The target is an MmcQ/YjbR family DNA-binding protein.

Target sequence: MITRDELIESITEIFNSQPEYPFKKFPTYAVFRHKRNKKWFAIITDVAKEKIGLSGKEKIDIIGIKLNSDLIALLLTKEGYFPAYHMNKEHWVSISLEAVTKKELLQWVEESYLLTK

Starting nanobody, numbered sequentially rather than by an antibody scheme: DVQLVESGGGLVQAGGSLGLSCAASGTTIERYSMGWYRQAPGKQREMVATSLRSGFQIYADSAKGRFTISRDNAKNTVYLQMNSLKPEDTAVYYCNYYQQSSPDKEQNYWGQGTQVTVSS

This is the structural model for those sequences.
Amino acid sequence: MITRDELIESITEIFNSQPEYPFKKFPTYAVFRHKRNKKWFAIITDVAKEKIGLSGKEKIDIIGIKLNSDLIALLLTKEGYFPAYHMNKEHWVSISLEAVTKKELLQWVEESYLLTK
Amino acid sequence: DVQLVESGGGLVQAGGSLGLSCAASGTTIERYSMGWYRQAPGKQREMVATSLRSGFQIYADSAKGRFTISRDNAKNTVYLQMNSLKPEDTAVYYCNYYQQSSPDKEQNYWGQGTQVTVSS
């Protein structure tokens, strides 16, 4: 299990990409984008469980990444994967930081990074 | 031009195994997320397995535990080993590569397919 801050640090280091915080109303939402083409490849937010189909109102940390739409449809049948929050649901998927290992999270970020490069 | 050629399909009895191969030419498979889809008569084409550029293998629930996708980069070939086959696995199986050609535009490329028929 990886914390929000550990994940941000890992993405920053591995992909040489500094987090950006473009949302004044949500100052902790971290966006990662490519330097050359400015495309987003990851967004770290939080969401109340009820807003992604889970029981409860407590907030959990999630990361949004861009993927093949067919793969997203498949992943949405699995634990820890949810329809994109605040992003295009056809091209983005949300992943719970607590439900997926650090290694798996970083592999998903890499896939999104390569896809958007 | 990239070309994908599937082979290894055929007729097999339920409970049996079959290995599919997909030889790629015109590029190297390391550059892509490679996958297998299938289409049964009267059904939509569905993703069965994918081997992502990042090193993941992802399987549809119907295939998990029975099918294994793998790559041999030296042979520029993707494989699908299918074990414990069931009649509902009967379909044309397509090798696929995926890329994004522009922002928010997906491109999927398929071979001609290989028929897999599982008899009871």

Every structure and outcome described here is a model's prediction, not an experimental result.

## Mutant 1: N108->Q

With N108->Q in the binder's CDR3, predicted binding comes out weaker than for the starting design. The asparagine only grazes target N68, whereas the longer glutamine hydrogen-bonds to target D70. CDR3 gains other hydrogen bonds too, but CDR2 loses contacts with target L71, Q107 and E111, which may outweigh those gains. N108 stays.

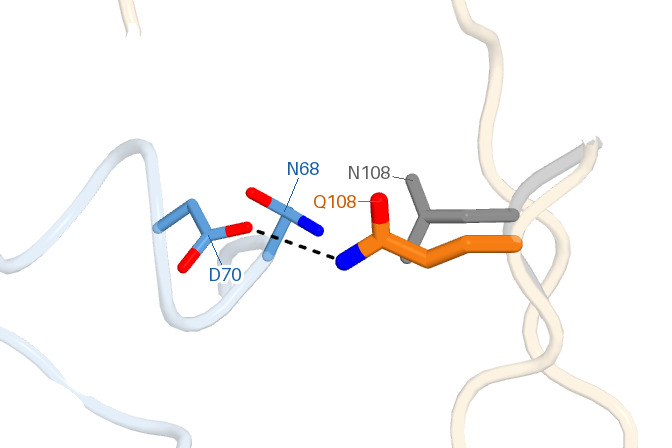
N108->Q beside target N68 and D70, with the old side chain in gray, the new one in orange and target residues in blue. Throughout, dashed lines are the polar contacts of just the one model drawn; a bond that most other predictions lack is treated as absent in the text.

## Mutant 2: S102->P

By the model's reckoning, the CDR3 mutant S102->P is a stronger binder than the starting design. The serine has no steady contact with the target, and the proline merely brushes target K39, so direct contact explains little. Proline restricts the backbone and may hold the loop in a shape suited to binding. The mutation is carried forward.

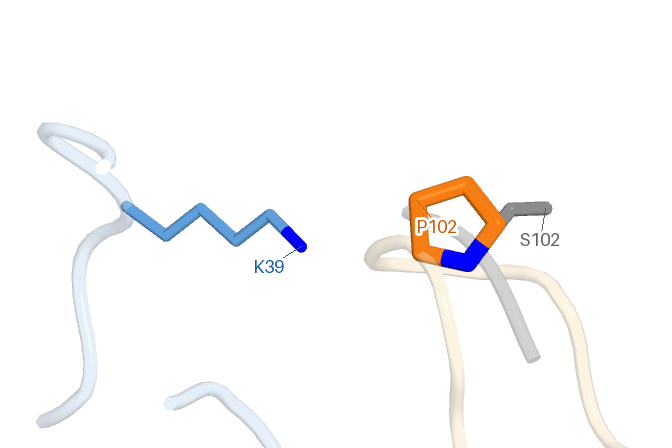
S102->P beside target K39.

## Mutant 3: Y59->K

The Y59->K change in CDR2 is predicted to hurt binding relative to the best design so far. The tyrosine lightly touches target L74 and K78, while the lysine hydrogen-bonds to K78 through its backbone. Binder I58 gains packing against target L75, but binder L52, R53 and S54 each lose a contact. Those losses, or the added positive charge near K78, may be responsible. Y59 stays.

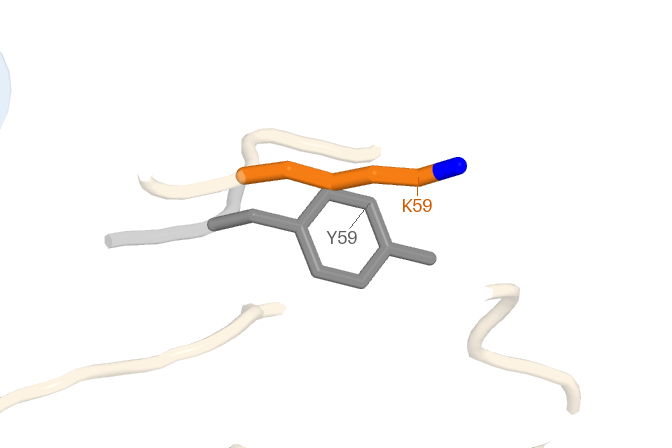
Y59->K, with no target residue near enough to be drawn.

## Mutant 4: S54->R

What S54->R in CDR2 produces is weaker predicted binding than that of the best design so far. The serine nestles against Q107, E110 and E111 on a target helix, hydrogen-bonding to Q107 and E111 through both backbone and side chain. Arginine trades this network for packing and a salt bridge with E110, and binder R53 swaps its backbone hydrogen bond to E111 for a salt bridge. The charge pairs appear to be a poor substitute for the serine's close fit, and S54 stays.

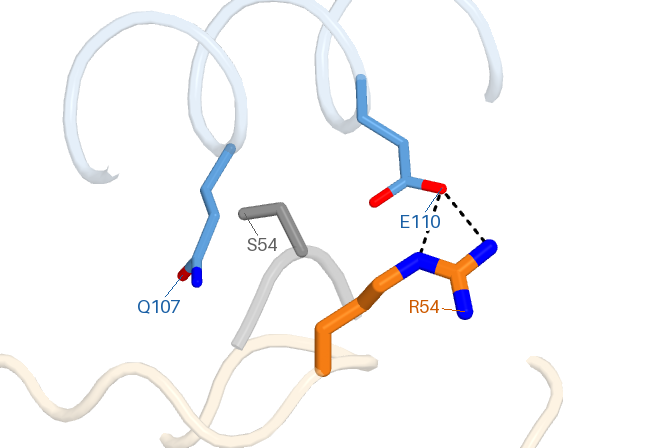
S54->R with target Q107 and E110, the old binder laid onto the new pose.

## Mutant 5: S54->K

With S54->K, modelled binding comes out weaker than for the best design so far. Lysine rests against target E110 and keeps none of the serine's hydrogen bonds, while binder R53 again exchanges its backbone bond to target E111 for a salt bridge. A long side chain seems to fit poorly here even when its charge complements the surface. The serine is retained.

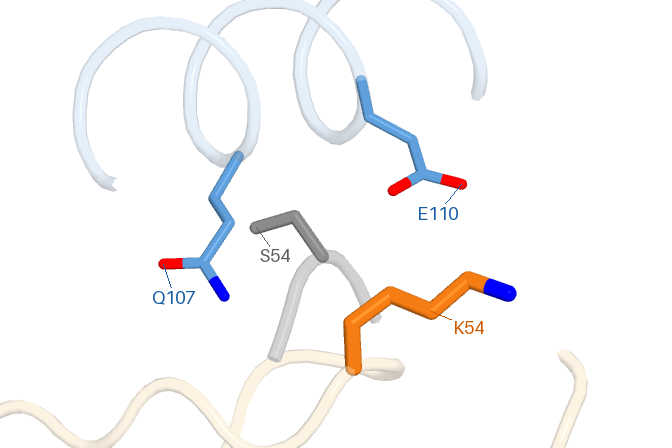
S54->K with target Q107 and E110, the old binder superimposed on the new pose.

## Mutant 6: S54->D

The model rates S54->D a far weaker binder than the best design so far. It cannot place this mutant on the target with confidence, so there are no new contacts to compare. Aspartate would put a negative charge beside target E110 and E111, making repulsion a plausible cause. The mutation is dropped.

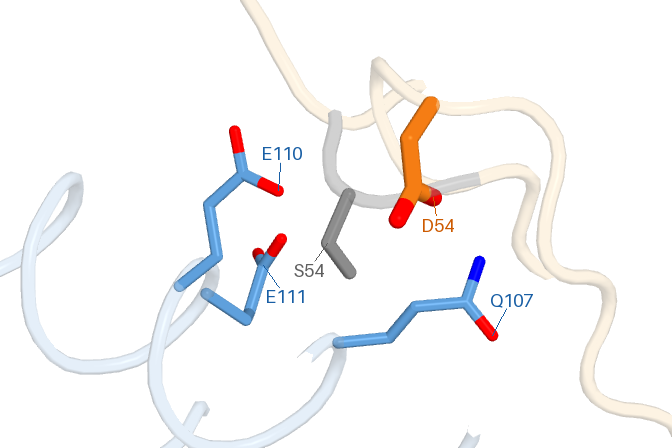
S54->D laid onto the earlier design's pose, with target Q107, E110 and E111.

## Mutant 7: R53->I

The R53->I change in CDR2 helps predicted binding relative to the best design so far. Like arginine, isoleucine makes a backbone hydrogen bond to target E111 and lies against L114, but it adds packing with target E111 and L115. A compact hydrophobic side chain probably suits these leucines better than a long charged one. The gain comes despite contacts lost at binder S33, L52 and S54, and I53 is carried forward with P102.

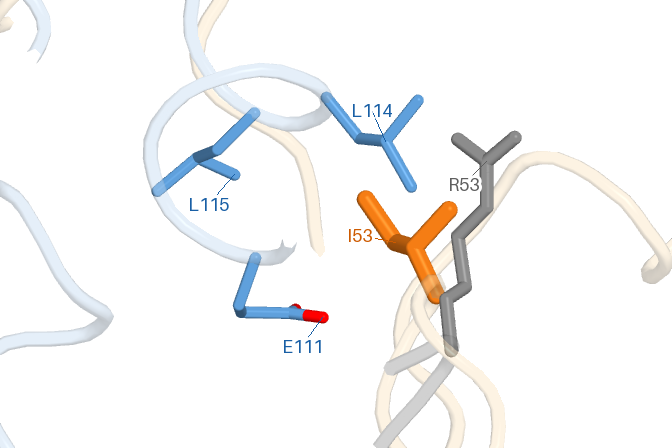
R53->I with target E111, L114 and L115.

## Mutant 8: F56->L

What F56->L in CDR2 produces is tighter computed binding than that of the best design so far. Phenylalanine contacts target Q107 and W108, and leucine reaches E104 as well. Binder S33, L52 and S54 regain contacts with target E111, L71 and Q107, respectively, and binder K64 no longer sits near the like-charged target K78, although binder I53 loses target L115. The smaller hydrophobic side chain may let the loop seat better. L56 joins I53 and P102.

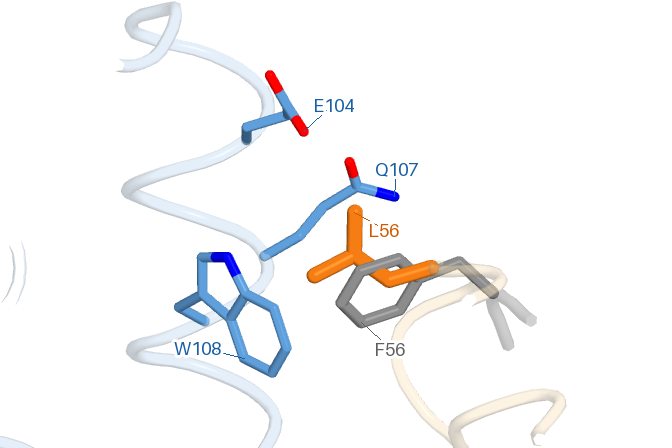
F56->L with target E104, Q107 and W108.

## Mutant 9: I58->L

With I58->L in CDR2, binding is predicted to be weaker than for the best design so far. Leucine keeps the isoleucine's contacts with target L71 and W108 and adds L75, while binder D61 loses its hydrogen bond to target T77. These contacts do not clearly explain the result, though isoleucine's branching close to the backbone may matter. I58 stays.

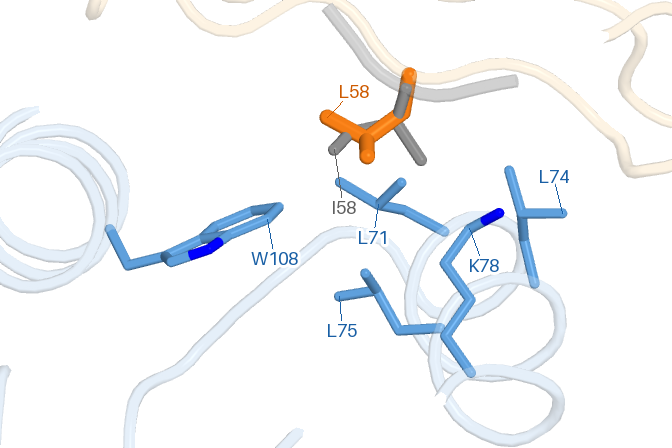
I58->L among target L71, L74, L75, K78 and W108.

## Mutant 10: L56->A

By the model's reckoning, L56->A is a weaker binder than the best design so far. Leucine spans target E104, Q107 and W108, whereas alanine scarcely reaches Q107. The contacts that binder S33, L52 and S54 gained with leucine also disappear. A methyl group seems too small to cover this patch and support its neighbours, so L56 is retained.

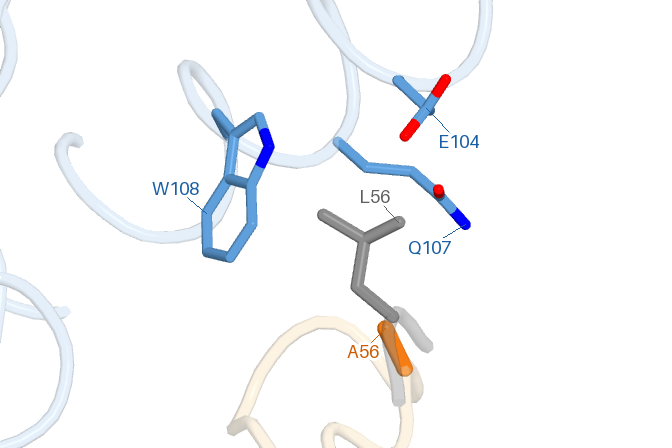
L56->A with target E104, Q107 and W108.

## Mutant 11: I58->V

The I58->V change is about neutral for predicted binding against the best design so far. Valine touches target L71 and W108 just as isoleucine does. Both branch at the beta carbon and leucine does not, which suggests that shape matters more here than one extra carbon. With no clear gain, I58 stays.

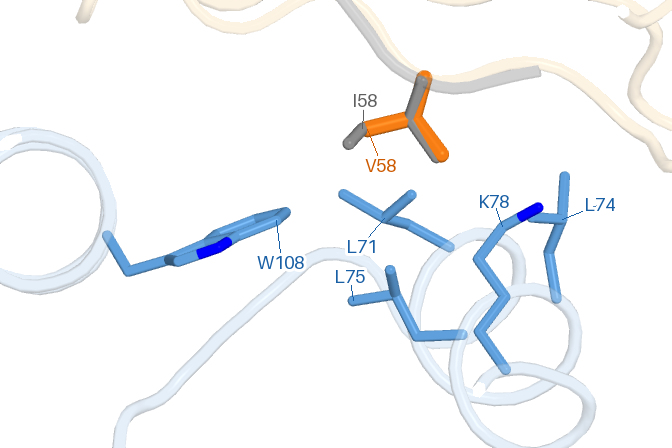
I58->V among target L71, L74, L75, K78 and W108.

## Mutant 12: Y98->L

In CDR3, Y98->L produces weaker modelled binding than that of the best design so far. Tyrosine lies across target N68 and L115. Leucine contacts target N68 and L71 and makes a backbone hydrogen bond to N68, but no longer reaches L115. Binder Y37 and I53 also lose their hydrogen bonds to target D70 and E111, so the ring may help position the wider interface. Y98 stays.

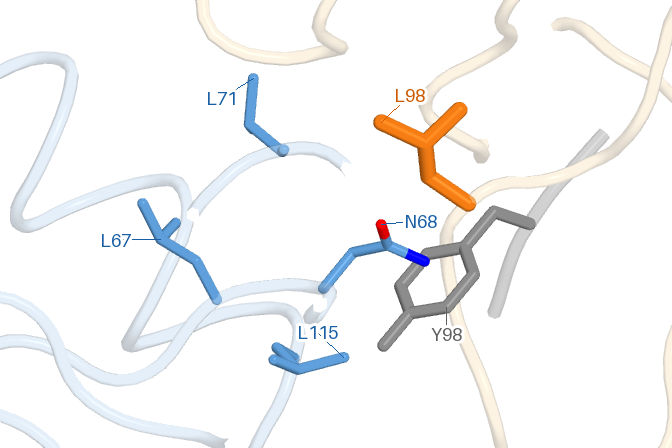
Y98->L with target L67, N68, L71 and L115.

## Mutant 13: E106->Q

With E106->Q in CDR3, computed binding comes out weaker than for the best design so far. Glutamate hydrogen-bonds to both the backbone and side chain of target S69 and rests against H91. Glutamine instead hydrogen-bonds to H91, and binder D104 loses its salt bridge with target K66. The side chains are similar in size, so the carboxylate's two acceptor oxygens are probably what this site favors. E106 is kept.

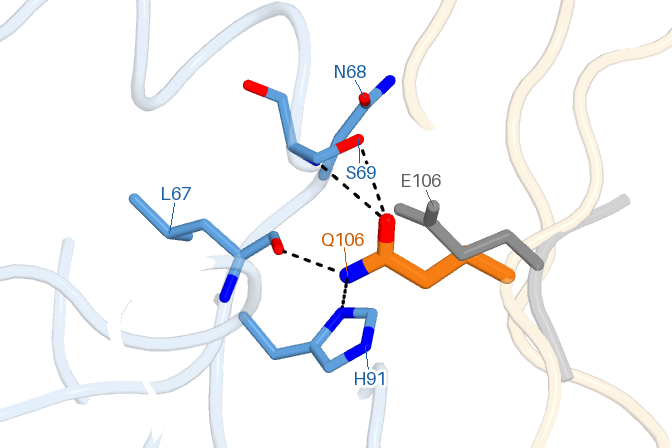
E106->Q with target L67, N68, S69 and H91.

## Mutant 14: L56->S

The model judges L56->S a far weaker binder than the best design so far. Serine hydrogen-bonds to target Q107 but gives up the leucine's packing against E104, Q107 and W108. As with alanine, binder S33, L52 and S54 lose contacts, and binder K64 comes close to target K78. A small polar group apparently cannot replace hydrophobic bulk beside the tryptophan, though the contacts do not fully explain the size of the drop. L56 stays.

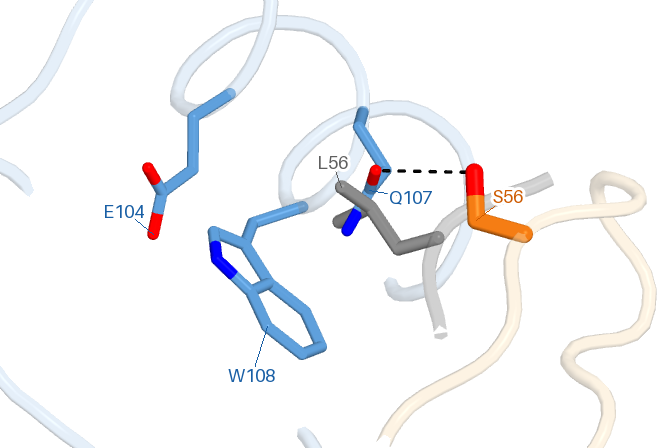
L56->S with target E104, Q107 and W108.

## Mutant 15: I29->S

The I29->S change in CDR1 is predicted to be roughly neutral relative to the best design so far. Neither residue makes a lasting contact with the target. Nearby, binder R31 gains contacts with target L114 and K117, while binder S33 and S54 lose contacts with target E111 and Q107. These shifts may cancel, and I29 is retained.

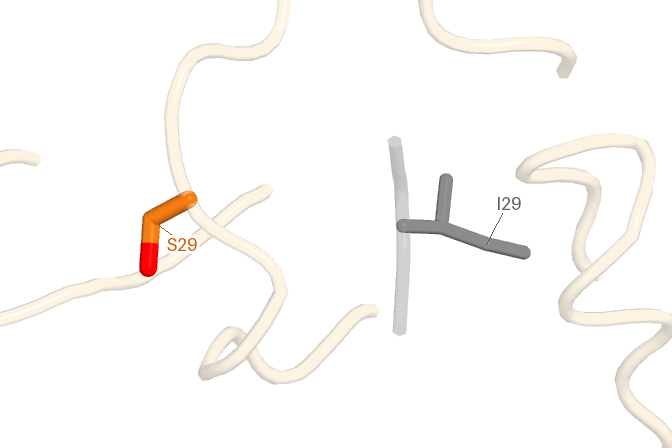
I29->S, the old binder laid onto the new pose, with no target residue near enough to be drawn.

## Mutant 16: S54->L

What S54->L produces is weaker predicted binding than that of the best design so far. Leucine lies against target E110, E111 and L114 and keeps the backbone bond to E111, but loses the serine's side-chain hydrogen bonds and its hold on target Q107. Along with the charged replacements, this suggests that the position needs both serine's small size and its hydroxyl. S54 stays.

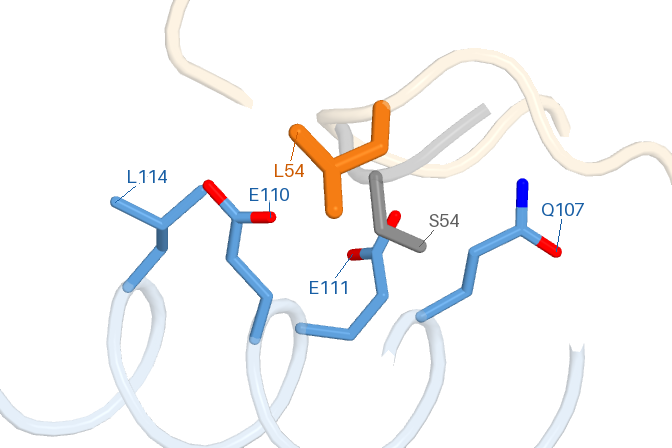
S54->L with target Q107, E110, E111 and L114.

## Mutant 17: P103->E

With P103->E in CDR3, modelled binding comes out about equal to that of the best design so far. Proline only skims target N37, K39, T116 and K117, and glutamate finds no steady partner despite the nearby lysines. Binder P102 gains a backbone hydrogen bond to target K39. The side chain at position 103 seems to contribute little, and P103 is kept.

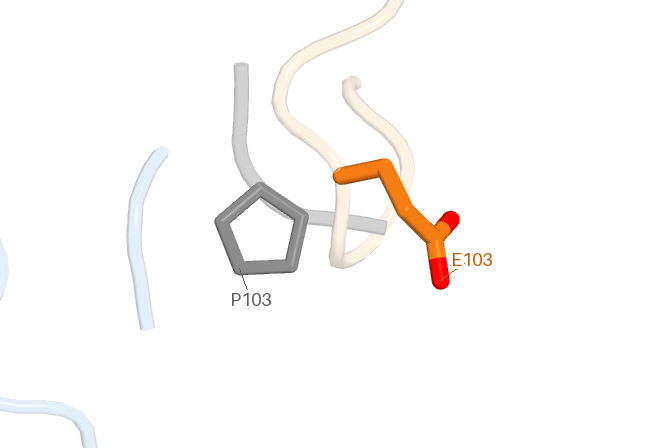
P103->E, the old binder superimposed on the new pose, with no target residue close enough to show.

## Mutant 18: Y98->N

By the model's reckoning, Y98->N is a weaker binder than the best design so far. Asparagine touches and hydrogen-bonds to target N68 but, like leucine, falls short of L115. Binder I53 again loses packing against target E111, and binder D61 loses its bond to target T77. Both replacements point to the reach of the aromatic ring as the likely advantage. Y98 stays.

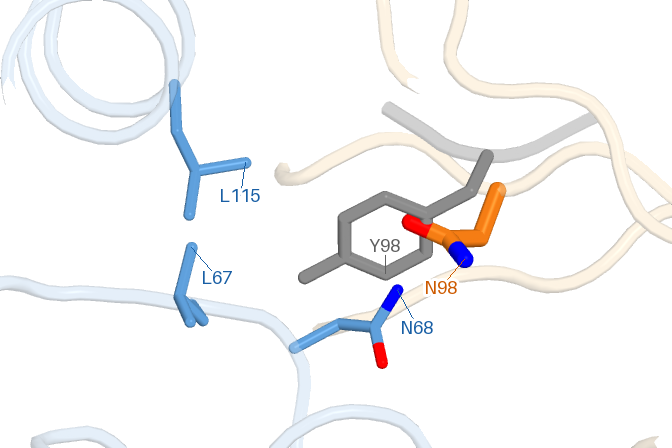
Y98->N with target L67, N68 and L115.

## The final design

The best design overall carries R53->I + F56->L + S102->P. It is predicted to bind far better than the starting nanobody, and its interface is modelled with confidence.

Final sequence: DVQLVESGGGLVQAGGSLGLSCAASGTTIERYSMGWYRQAPGKQREMVATSLISGLQIYADSAKGRFTISRDNAKNTVYLQMNSLKPEDTAVYYCNYYQQSPPDKEQNYWGQGTQVTVSS

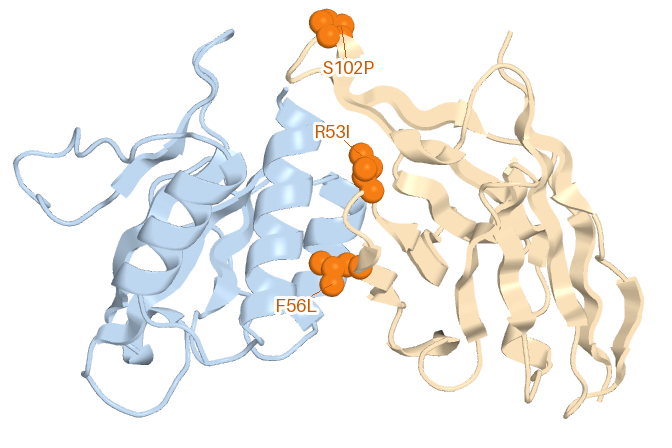
The final complex, with the target in pale blue, the binder in pale orange and the side chains that differ from the start as orange spheres.

## What this target wants from a binder

The predictions favor a CDR2 that fits closely against the target helix running through E104 to L115. At binder position 54 they favor serine, hydrogen-bonded to target Q107 and E111. Around it they favor medium-sized hydrophobic side chains: isoleucine at 53 against target E111 and L114, leucine at 56 against target W108, and beta-branched isoleucine or valine at 58 against target L71 and W108.

In CDR3, they favor tyrosine at 98 to span target N68 and L115, glutamate at 106 to hold target S69, and proline at 102, perhaps for loop shape. Binder positions 29 and 103 tolerate the replacements tried. The modelled interface also includes positions that no mutation tests: binder M47, T50 and L52 surround target L71, binder S33 and Y37 hydrogen-bond to target E111 and D70, and binder D61 and D104 pair with target lysines.

The predictions most strongly disfavor aspartate at binder position 54 and serine at 56. They also argue against long side chains at 54, alanine at 56, leucine at 58, lysine at 59, shorter side chains at 98, and glutamine at 106 or 108. Several of these add a hydrogen bond or salt bridge and still lower predicted binding, so a new contact must be weighed against the packing and hydrogen bonds it displaces.